Mutations in a nanobody designed against Mytilus low-density lipoprotein receptor-related protein 3/10/12

The starting nanobody sits against a sheet of the target and a neighbouring helix and loops.

Target (possibly a single domain): MLISIRPNTCPVGSTCMSEGETCDGTKDTNGCCGNMFCCTPIPTTTPHEVDCVCKDTCDRDGTDEEYVDINKGCSGNNTCCKPCSSTCGGSFNALMGSFTSPNYPSNYCNNQDCIYNITVEDGNTVLFNFTTIHLDDLNGMNPDFVKVYNAESIAERTFYAEYTGDHHAQIVTVPDNPSSNTVIVYFRSGDTLTNSGFQVTYKIIW

Starting nanobody: QVQLVETGGGLVQPGGSLRLSCTASGFTGDLYEMTWYRQAPGKQRELVAVILGAEGWTNYTDSVRGRFTISRDNTKNMVYLQMNSLKPEDTAVYYCNVNDDDSWGQGTQVTVSS

The two are predicted to dock like this:
């Protein structure tokens, strides 16, 4: 006994399904016999990812704005569309960390207003590395930008950095300020046109 | 060009309250950075409060923290400063600013005196 041979098996992580069965994932007709197909389920992690709506074109404006998730596939020529989030930003108190614009490396959405707070003990400096910046730099009064502040820079009507457009590997140092224990990265998008956004790492140095 | 109008100042006794308002007009785009400053006689203008973004991240100078509250009305392009437990050292002309613009209004006088 007894080798059960099944030529044309699905890749690891995929399951052969009958033609009439519903695949919650990617279909591929290679690897299964007959009228069956391989179903590769959407990877499940905790916390949960938002499900795609696969369609020809995502809705890029209006109250139900969507973004294209470039990291998810849909069958055929359809595009993975996901709803834009109404919230963004975060609070950080670790000695190092990283964060991105919403949806990165997919495009951020319009009308986003994200505040990233970094808590810094007295005597410490924060070093940022904006490894990638791609922001829409349309000329006008409604710009997309990322800015770096603390209480001192706000009081002096200045900032440690302001970026729009395309940049690479930008280093920003925010020195100790005994009047404030918070450094702010503020990302804002206007009402039209988006780009892939930014990625930044920080570390607290002494 | 941006125009700023501050209102709501007046004479009040120590421990009293006032609410300042700022109306901003003549700008394009959204208001994303709103600040209150004050200037006492013979002193430099100093930051009082800031509010960033539509979700309203706020910060205050230490001398007013817990007594003053900055807020905004996203539908009316208005910024407010609620001032409670007022002290004589709060006496100043109060100015608002939006989006770090170079324009300033005339300000509104707050006088705290018995």
């Amino acid at each position: 006994m007894l080798i059960s041979i099944r030529p044309n098996t699905c890749p690891v992580g995929s399951t052969c399904m009958s033609e009439g069965e519903t695949c919650d994932g990617t279909k591929d007709t290679n690897g299964c016999c007959g009228n069956m197909f391989c179903c590769t389920p959407i990877p499940t992690t905790t916390p949960h990812e938002v499900d795609c709506v696969c369609k020809d074109t995502c809705d890029r404006d209006g109250t139900d704005e969507e973004y294209v998730d470039i990291n998810k596939g849909c069958s055929g020529n359809n595009t993975c569309c996901k709803p834009c989030s109404s919230t963004c930003g975060g609070s950080f108190n670790a000695l190092m960390g990283s964060f991105t614009s919403p949806n990165y490396p997919s495009n951020y959405c319009n009308n986003q207003d994200c505040i990233y707070n970094i808590t810094v003990e007295d005597g410490n400096t924060v070093l940022f590395n904006f490894t990638t910046i791609h922001l829409d730099d349309l000329n006008g009064m409604n710009p997309d930008f990322v800015k770096v502040y603390n209480a001192e820079s706000i009081a002096e009507r200045t900032f440690y950095a302001e970026y729009t457009g395309d940049h690479h590997a930008q280093i920003v140092t925010v020195p100790d300020n005994p009047s404030s224990n918070t450094v702010i990265v503020y990302f804002r998008s206007g009402d039209t046109l988006t780009n892939s956004g930014f990625q930044v790492t920080y570390k607290i140095i002494w | 060009q941006v125009q700023l109008v501050e209102t709501g100042g007046g004479l009040v006794q120590p421990g009293g309250s006032l609410r300042l308002s700022c109306t901003a007009s003549g700008f394009t785009g959204d208001l994303y950075e709103m600040t209150w400053y004050r200037q006492a006689p013979g002193k430099q203008r100093e930051l009082v409060a800031v509010i960033l973004g539509a979700e309203g991240w706020t910060n205050y100078t230490d001398s007013v923290r817990g007594r003053f509250t900055i807020s905004r009305d996203n539908t009316k392009n208005m910024v407010y400063l609620q001032m409670n437990s007022l002290k004589p050292e709060d006496t100043a002309v109060y100015y608002c600013n939006v989006n770090d613009d170079d324009s300033w209004g005339q300000g509104t006088q707050v006088t705290v005196s018995s």

Numbering is sequential along each chain. In CDR1, Asp30 and Tyr32 meet target Arg188, and Glu33 hydrogen-bonds to target Tyr149. CDR2 and framework Leu47 cover a hydrophobic patch around target Ile115, Ile154 and Ile184, while CDR3 gathers around target Arg157.

All structures and effects here are computed, not measured, and are judged at the predicted interface. Mutated positions always belong to the nanobody. Each mutant is built on and compared with the best design so far, called the reference.

1. Glu55 to Ile and Trp57 to Ile. Glu55 grazes target Ser86, while Trp57 lies against target Ile115, Ile154 and Ile184 and hydrogen-bonds to Asn117. The pair is predicted to diminish binding greatly, and no reliable complex emerges. Isoleucine has neither the broad ring nor the hydrogen-bond donor of tryptophan, which may explain the loss.

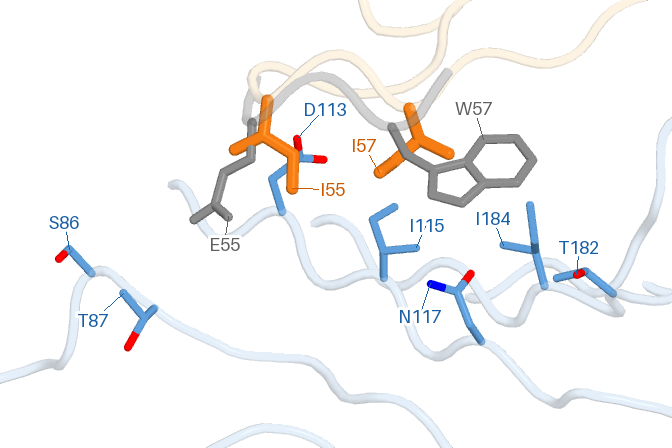
Trp57 to Ile and Glu55 to Ile near target Asp113, Ile115, Asn117 and Ile184, with old side chains gray, new ones orange and target residues blue. Only one of the repeated predictions is pictured each time, with dashes for its possible hydrogen bonds; some don't hold up in repeat predictions, and the text doesn't count them.

2. Thr28 to Asn, Ala54 to Lys and Asp100 to Asn. The old residues respectively touch target Met141, hydrogen-bond through the backbone to Asp113, and form a salt bridge with Arg157. Predicted binding gets a large boost, making this the reference. Asn28 keeps the Met141 contact, and Lys54 only skims target Asn111 and Asp113. Asn100 hydrogen-bonds to both the side chain and backbone of Arg157. An amide can donate as well as accept hydrogen bonds, which may help, though no mutation is tested alone.

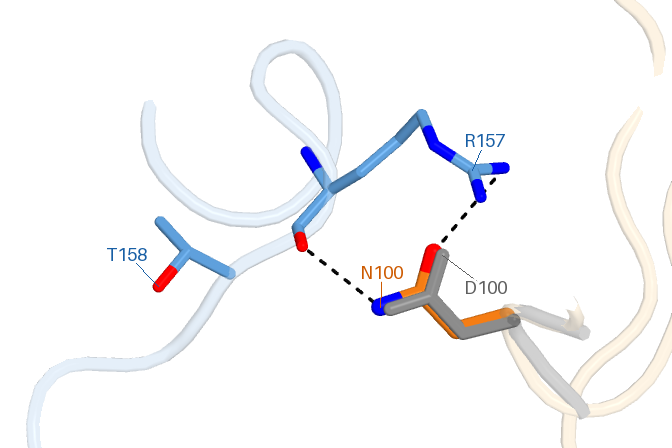
Asp100 to Asn beside target Arg157 and Thr158.

3. Tyr32 to Met, Thr35 to Pro and Asp101 to Tyr. Tyr32 rests on target Phe145, Tyr186 and Arg188, Thr35 has no stable partner, and the Asp101 backbone bonds to target Arg157. Together the mutations are predicted to diminish binding. Met32 loses Tyr186, Pro35 brushes target Ile154, and Tyr101 keeps the backbone bond. Proline may disturb the strand around position 35.

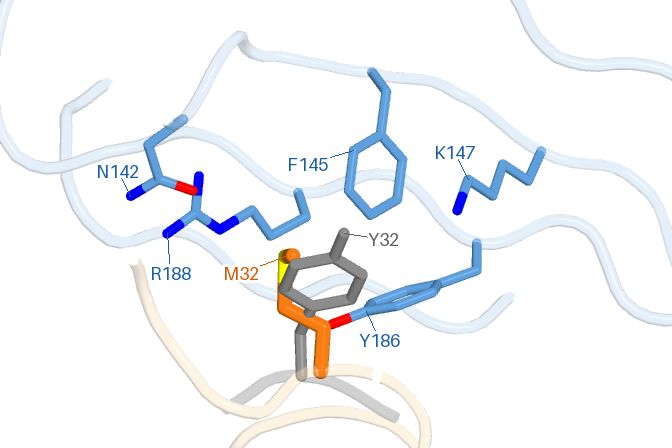
Tyr32 to Met near target Phe145, Tyr186 and Arg188.

4. Asn28 to Lys, Tyr32 to Pro and Asp101 to Asn. These positions contact target Met141, the Phe145 and Arg188 patch, and Arg157, respectively. Modelled binding is sharply diminished, with no dependable placement of the nanobody. Proline could distort CDR1, and lysine adds positive charge to a loop facing Arg188.

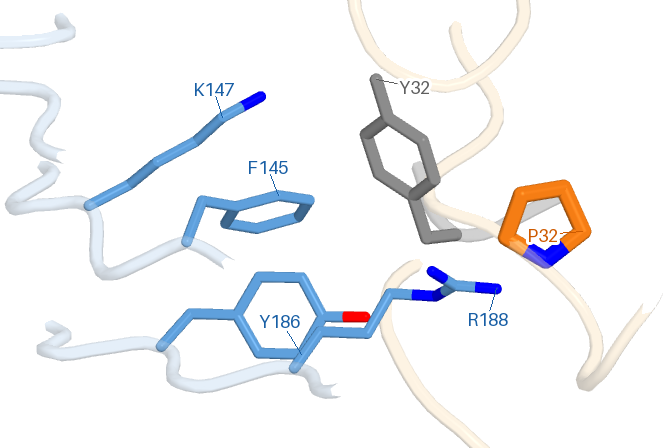
Tyr32 to Pro near target Phe145, Lys147, Tyr186 and Arg188.

5. Gly29 to Asp, Thr35 to Val and Asp101 to Val. Gly29 skims target Met141 and Asn142, Thr35 lacks a partner, and Asp101 bonds to target Arg157. Predicted binding is essentially unchanged, so the reference stays. Asp29 touches Asn142 and pairs with target Arg188, Val35 meets target Ile154, and Val101 retains the backbone bond. The contacts do not explain the lack of gain.

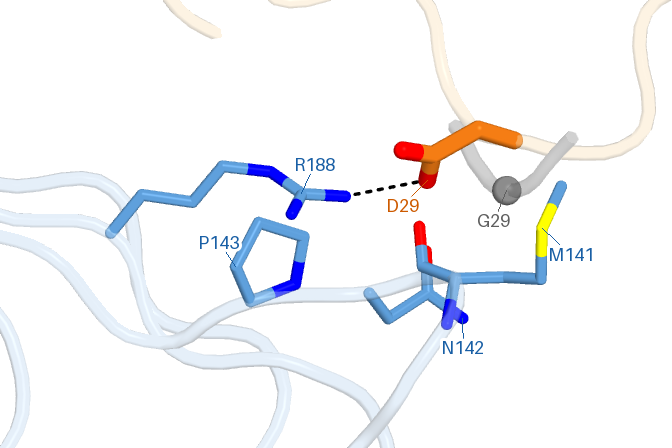
Gly29 to Asp near target Met141, Asn142 and Arg188.

6. Glu33 to Phe and Asn59 to Val. Glu33 hydrogen-bonds to target Tyr149, whereas Asn59 makes no lasting contact. This mutant is predicted to diminish binding. Phe33 turns to target Ile154, which Val59 also grazes, and Trp57 loses its bond to target Asn117. A nonpolar ring cannot replace the bond to Tyr149, a likely cost.

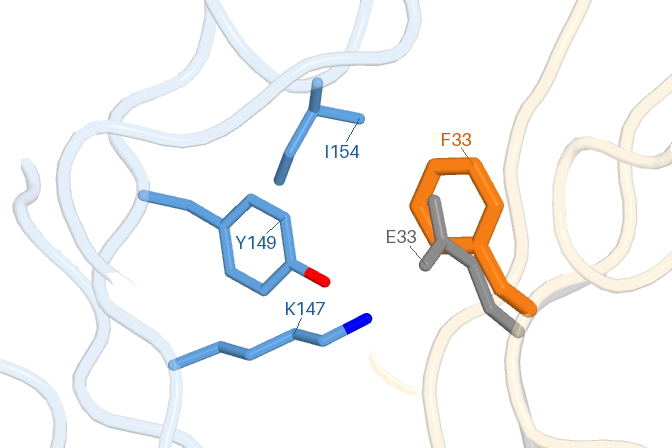
Glu33 to Phe near target Lys147, Tyr149 and Ile154.

7. Tyr32 to Asp and Asn59 to Phe. Tyr32 covers target Phe145, Tyr186 and Arg188, and Asn59 is unengaged. A boost in binding is predicted, and the mutant becomes the reference. Asp32 still touches both rings and forms a salt bridge with Arg188, which plausibly outweighs its proximity to the like-charged target Asp113. Phe59 reaches target Ala151 and Ser180, and Asp30 gains a hydrogen bond to target Asn142.

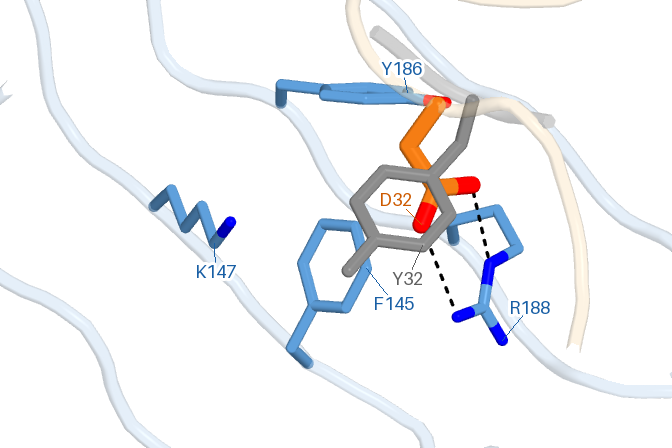
Tyr32 to Asp near target Phe145, Lys147, Tyr186 and Arg188.

8. Asn28 to Ile, Glu55 to Ile and Phe59 to Asn. Asn28 touches target Met141, Glu55 grazes Ser86 and Asp113, and Phe59 lies on Ala151 and Ser180. The combination is predicted to boost binding and is carried forward as the reference. Ile28 offers Met141 a nonpolar partner, and Ile55 rests against Asp113, probably relieving charge repulsion. Framework Tyr37 gains a hydrogen bond to the backbone of target Ala155. Asn59 makes no stable contact, so Phe59 appears dispensable. Ile55 is evidently tolerated here, pointing to the loss of Trp57 as the problem in mutant 1.

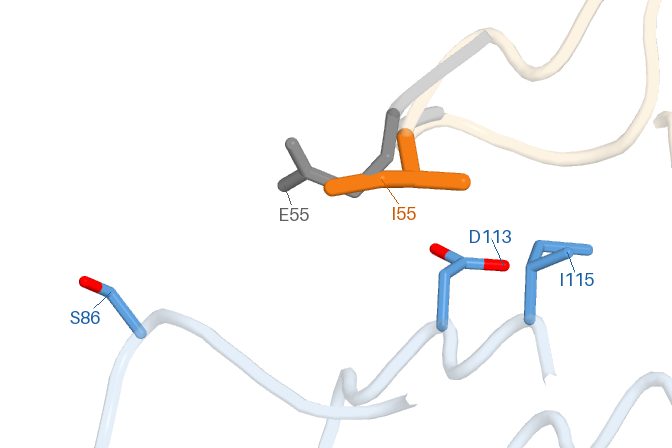
Glu55 to Ile near target Ser86, Asp113 and Ile115.

9. Ile28 to Val and Asp101 to Gln. Ile28 lies on target Met141, and the Asp101 backbone bonds to target Arg157. Little changes in predicted binding, and the reference is retained. Both contacts persist, although Asn100 loses its backbone bond to Arg157. Position 101 seems tolerant because it works through its main chain.

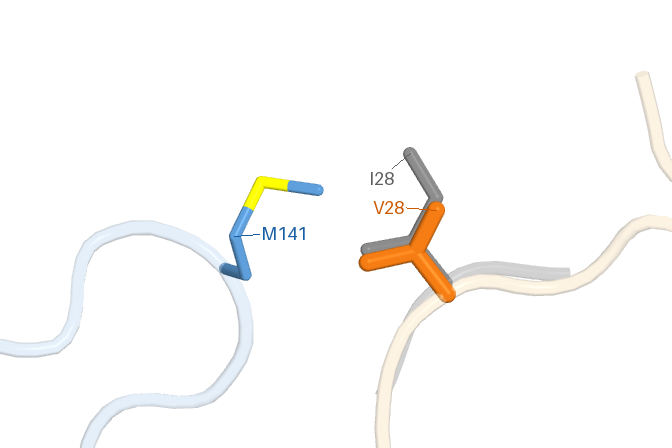
Ile28 to Val beside target Met141.

10. Asp32 to Tyr and Asn100 to Gly. Asp32 touches target Phe145 and pairs with Arg188, while Asn100 lies against target Arg157. The mutations are predicted to diminish binding substantially. Tyr32 reaches target Tyr186 but forfeits the salt bridge, and Gly100 keeps only a backbone bond. Glu33 also loses the salt bridge it makes with target Lys147 in the reference. Weaker charge pairing is a likely cause.

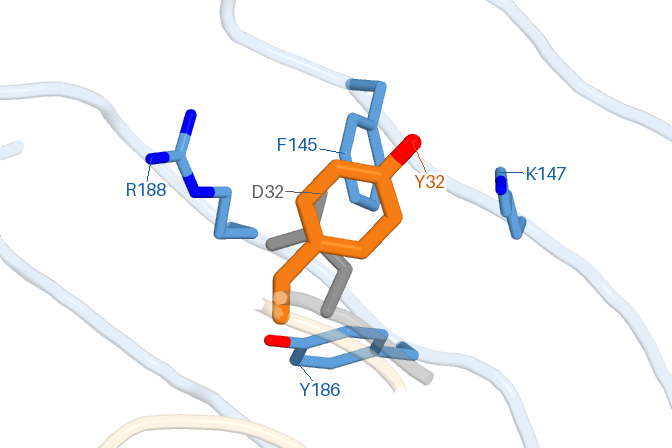
Asp32 to Tyr near target Phe145, Lys147, Tyr186 and Arg188.

11. Asp32 to Leu, Val50 to Asp and Asp102 to Tyr. The aspartates pair with target Arg188 and Arg157, respectively, and Val50 touches target Ile154. Predicted binding is severely diminished, and the complex cannot be modelled reliably. Removing salt bridges and placing a charge against a hydrophobic residue could each contribute.

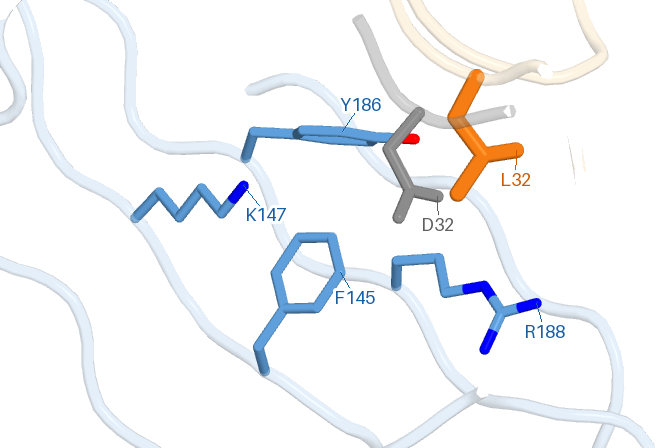
Asp32 to Leu near target Phe145, Lys147 and Arg188.

12. Gly29 to Glu, Leu52 to Ile and Asn100 to Asp. Gly29 skims target Asn142, Leu52 contacts Ile115 and Tyr149, and Asn100 sits against Arg157. The set is expected to diminish binding greatly. Glu29 adds no contact, Ile52 exchanges Ile115 for target Tyr186, and Asp100 trades a backbone bond for a salt bridge. Ile55 leaves target Asp113 for Ile115, suggesting that the altered branching at 52 shifts CDR2.

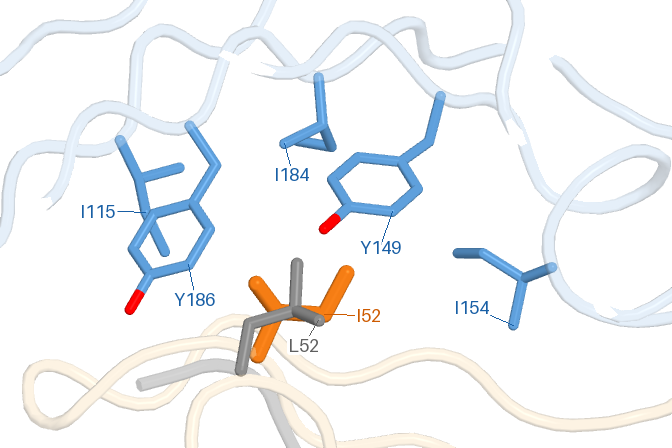
Leu52 to Ile near target Ile115, Tyr149 and Tyr186.

13. Ile55 to Ala and Asn100 to Asp. The old residues rest on target Asp113 and Arg157, respectively. Diminished binding is predicted. Ala55 hardly reaches Asp113, and Leu52 loses target Ile115. Asp100 forms a salt bridge with Arg157, but Asp102 loses its own, so an extra acid here may merely compete with its neighbours.

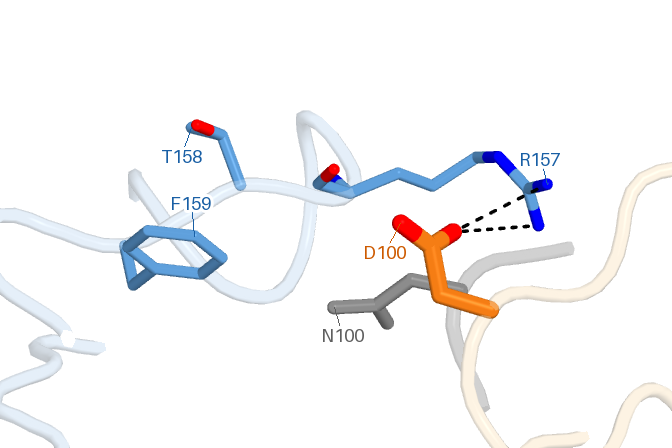
Asn100 to Asp near target Arg157, Thr158 and Phe159.

14. Asp32 to Tyr, Ile55 to Arg and Asn100 to Asp. The original side chains engage target Arg188, Asp113 and Arg157, respectively. This mutant is predicted to diminish binding drastically and yields no trustworthy complex. Arg55 might in principle pair with Asp113, but any such benefit fails to offset the other changes.

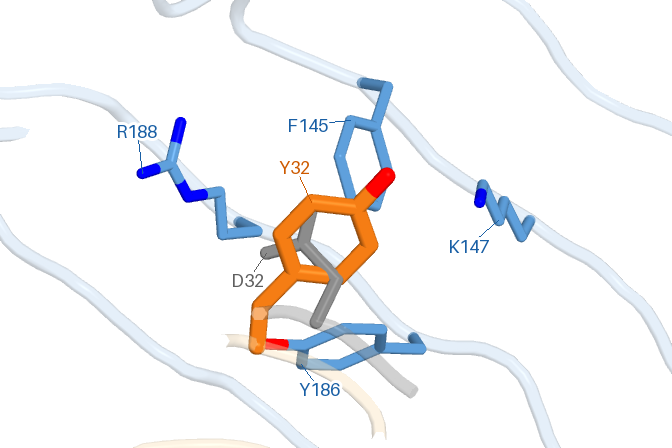
Asp32 to Tyr near target Phe145, Tyr186 and Arg188.

15. Asp32 to Glu, Ile55 to Leu and Asn100 to Ile. Asp32 pairs with target Arg188, Ile55 touches Asp113, and Asn100 bonds to Arg157. Computed binding is heavily diminished. Glu32 bridges both Arg188 and target Lys147, but Leu55 only grazes Asp113. Ile100 contacts Arg157 and target Phe159 without the backbone bond, and Trp57 loses its bond to target Asn117. These losses apparently outweigh the added salt bridge.

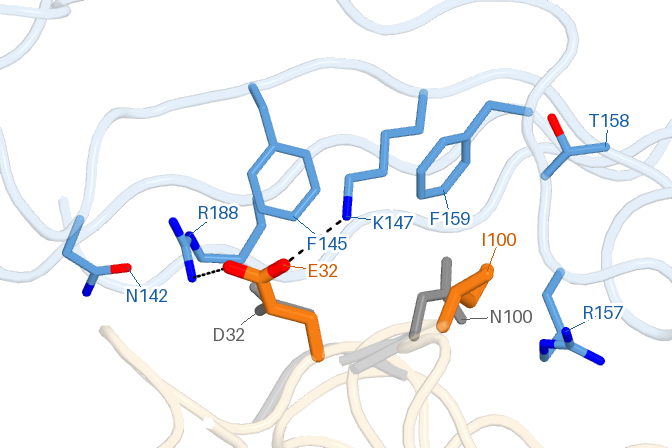
Asp32 to Glu and Asn100 to Ile near target Lys147, Arg157, Phe159 and Arg188.

16. Glu33 to Gln and Asp102 to Gly. Glu33 pairs with target Lys147, hydrogen-bonds to Tyr149 and touches Phe159, while Asp102 pairs with target Arg157. Neutralizing both is predicted to diminish binding. Gln33 only brushes target Ile154 and Phe159, Gly102 scarcely reaches Arg157, and Asp30 loses its salt bridge with target Arg188. At least one of the removed charges probably helps anchor the nanobody.

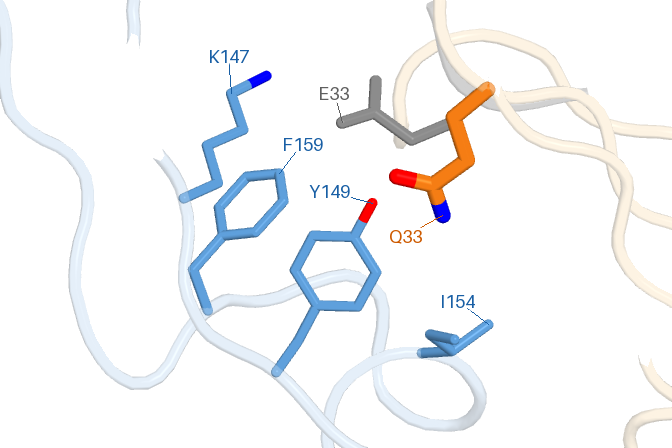
Glu33 to Gln near target Lys147, Tyr149, Ile154 and Phe159.

17. Gly29 to Glu, Lys54 to Ser and Ile55 to Tyr. Gly29 skims target Asn142, the Lys54 backbone bonds to target Asp113, and Ile55 rests against that aspartate. The model predicts greatly diminished binding. Yet Ser54 adds a hydrogen bond to Asp113, Tyr55 keeps contact with it, and Glu29 remains peripheral. Tyr37 loses its bond to target Ala155, as in several other weakened mutants, but the contacts do not account for so large a drop.

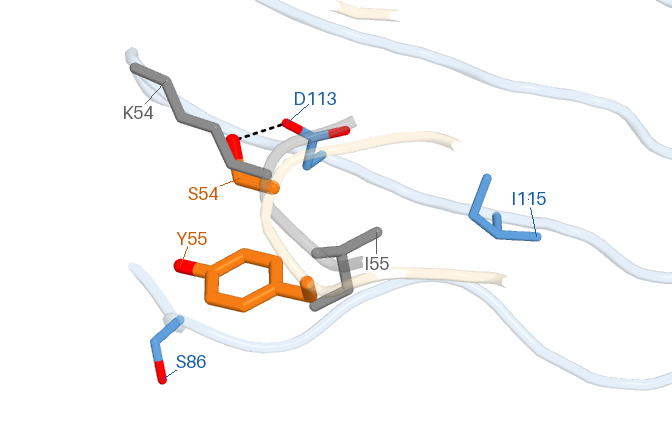
Ile55 to Tyr and Lys54 to Ser near target Ser86, Asp113 and Ile115.

18. Asp30 to Gly and Asn100 to Asp. Asp30 hydrogen-bonds to target Asn142 and pairs with Arg188, and Asn100 lies against target Arg157. These mutations are predicted to diminish binding strongly. Gly30 only grazes Asn142, Asp100 gains no salt bridge, and Ile55 loses target Asp113. Removal of the Asp30 carboxylate is a plausible main cause, though it is not isolated.

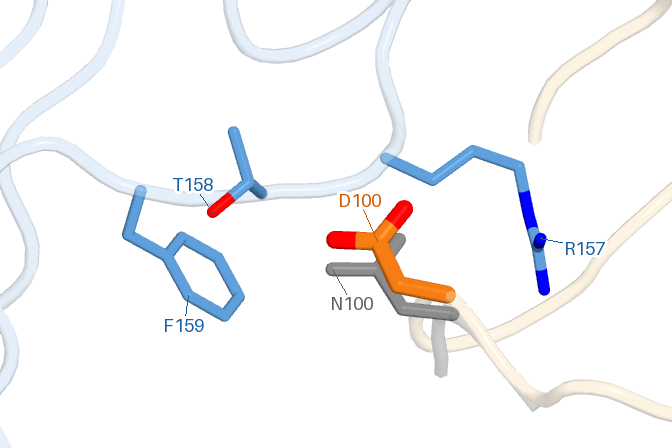
Asn100 to Asp beside target Arg157, Thr158 and Phe159.

The best design is mutant 8, which carries Thr28 to Ile, Tyr32 to Asp, Ala54 to Lys, Glu55 to Ile and Asp100 to Asn. Its interface is modelled with confidence, and its predicted binding is much stronger than that of the starting design.

Final nanobody: QVQLVETGGGLVQPGGSLRLSCTASGFIGDLDEMTWYRQAPGKQRELVAVILGKIGWTNYTDSVRGRFTISRDNTKNMVYLQMNSLKPEDTAVYYCNVNNDDSWGQGTQVTVSS

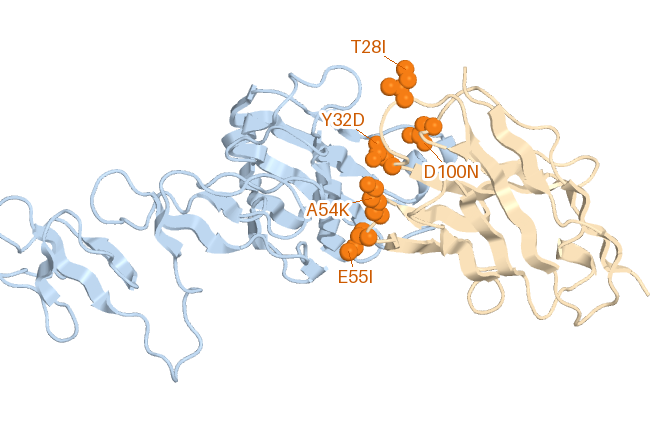
The final complex, with the target pale blue, the nanobody pale orange and side chains that differ from the start as orange spheres.

The predictions favor a nanobody that meets this target's basic residues with well-placed acids: Asp30 and Asp32 for target Arg188, Glu33 for target Lys147 and Tyr149, and Asp102 for target Arg157. Around Arg157 they also favor neutral Asn100, while position 101 accepts varied side chains. The target's hydrophobic patch of Ile115, Ile154 and Ile184 suits nonpolar Leu47, Val50, Leu52 and the large ring of Trp57, with Tyr37 bonding to the adjoining helix backbone. Isoleucine is favored at 55, beside target Asp113, and isoleucine or valine at 28, against target Met141.

Although mutations were only tested in combination, the predictions argue against removing the anchoring acids, shrinking Trp57, placing charge at 50, restoring an acid at 100, or introducing proline into CDR1.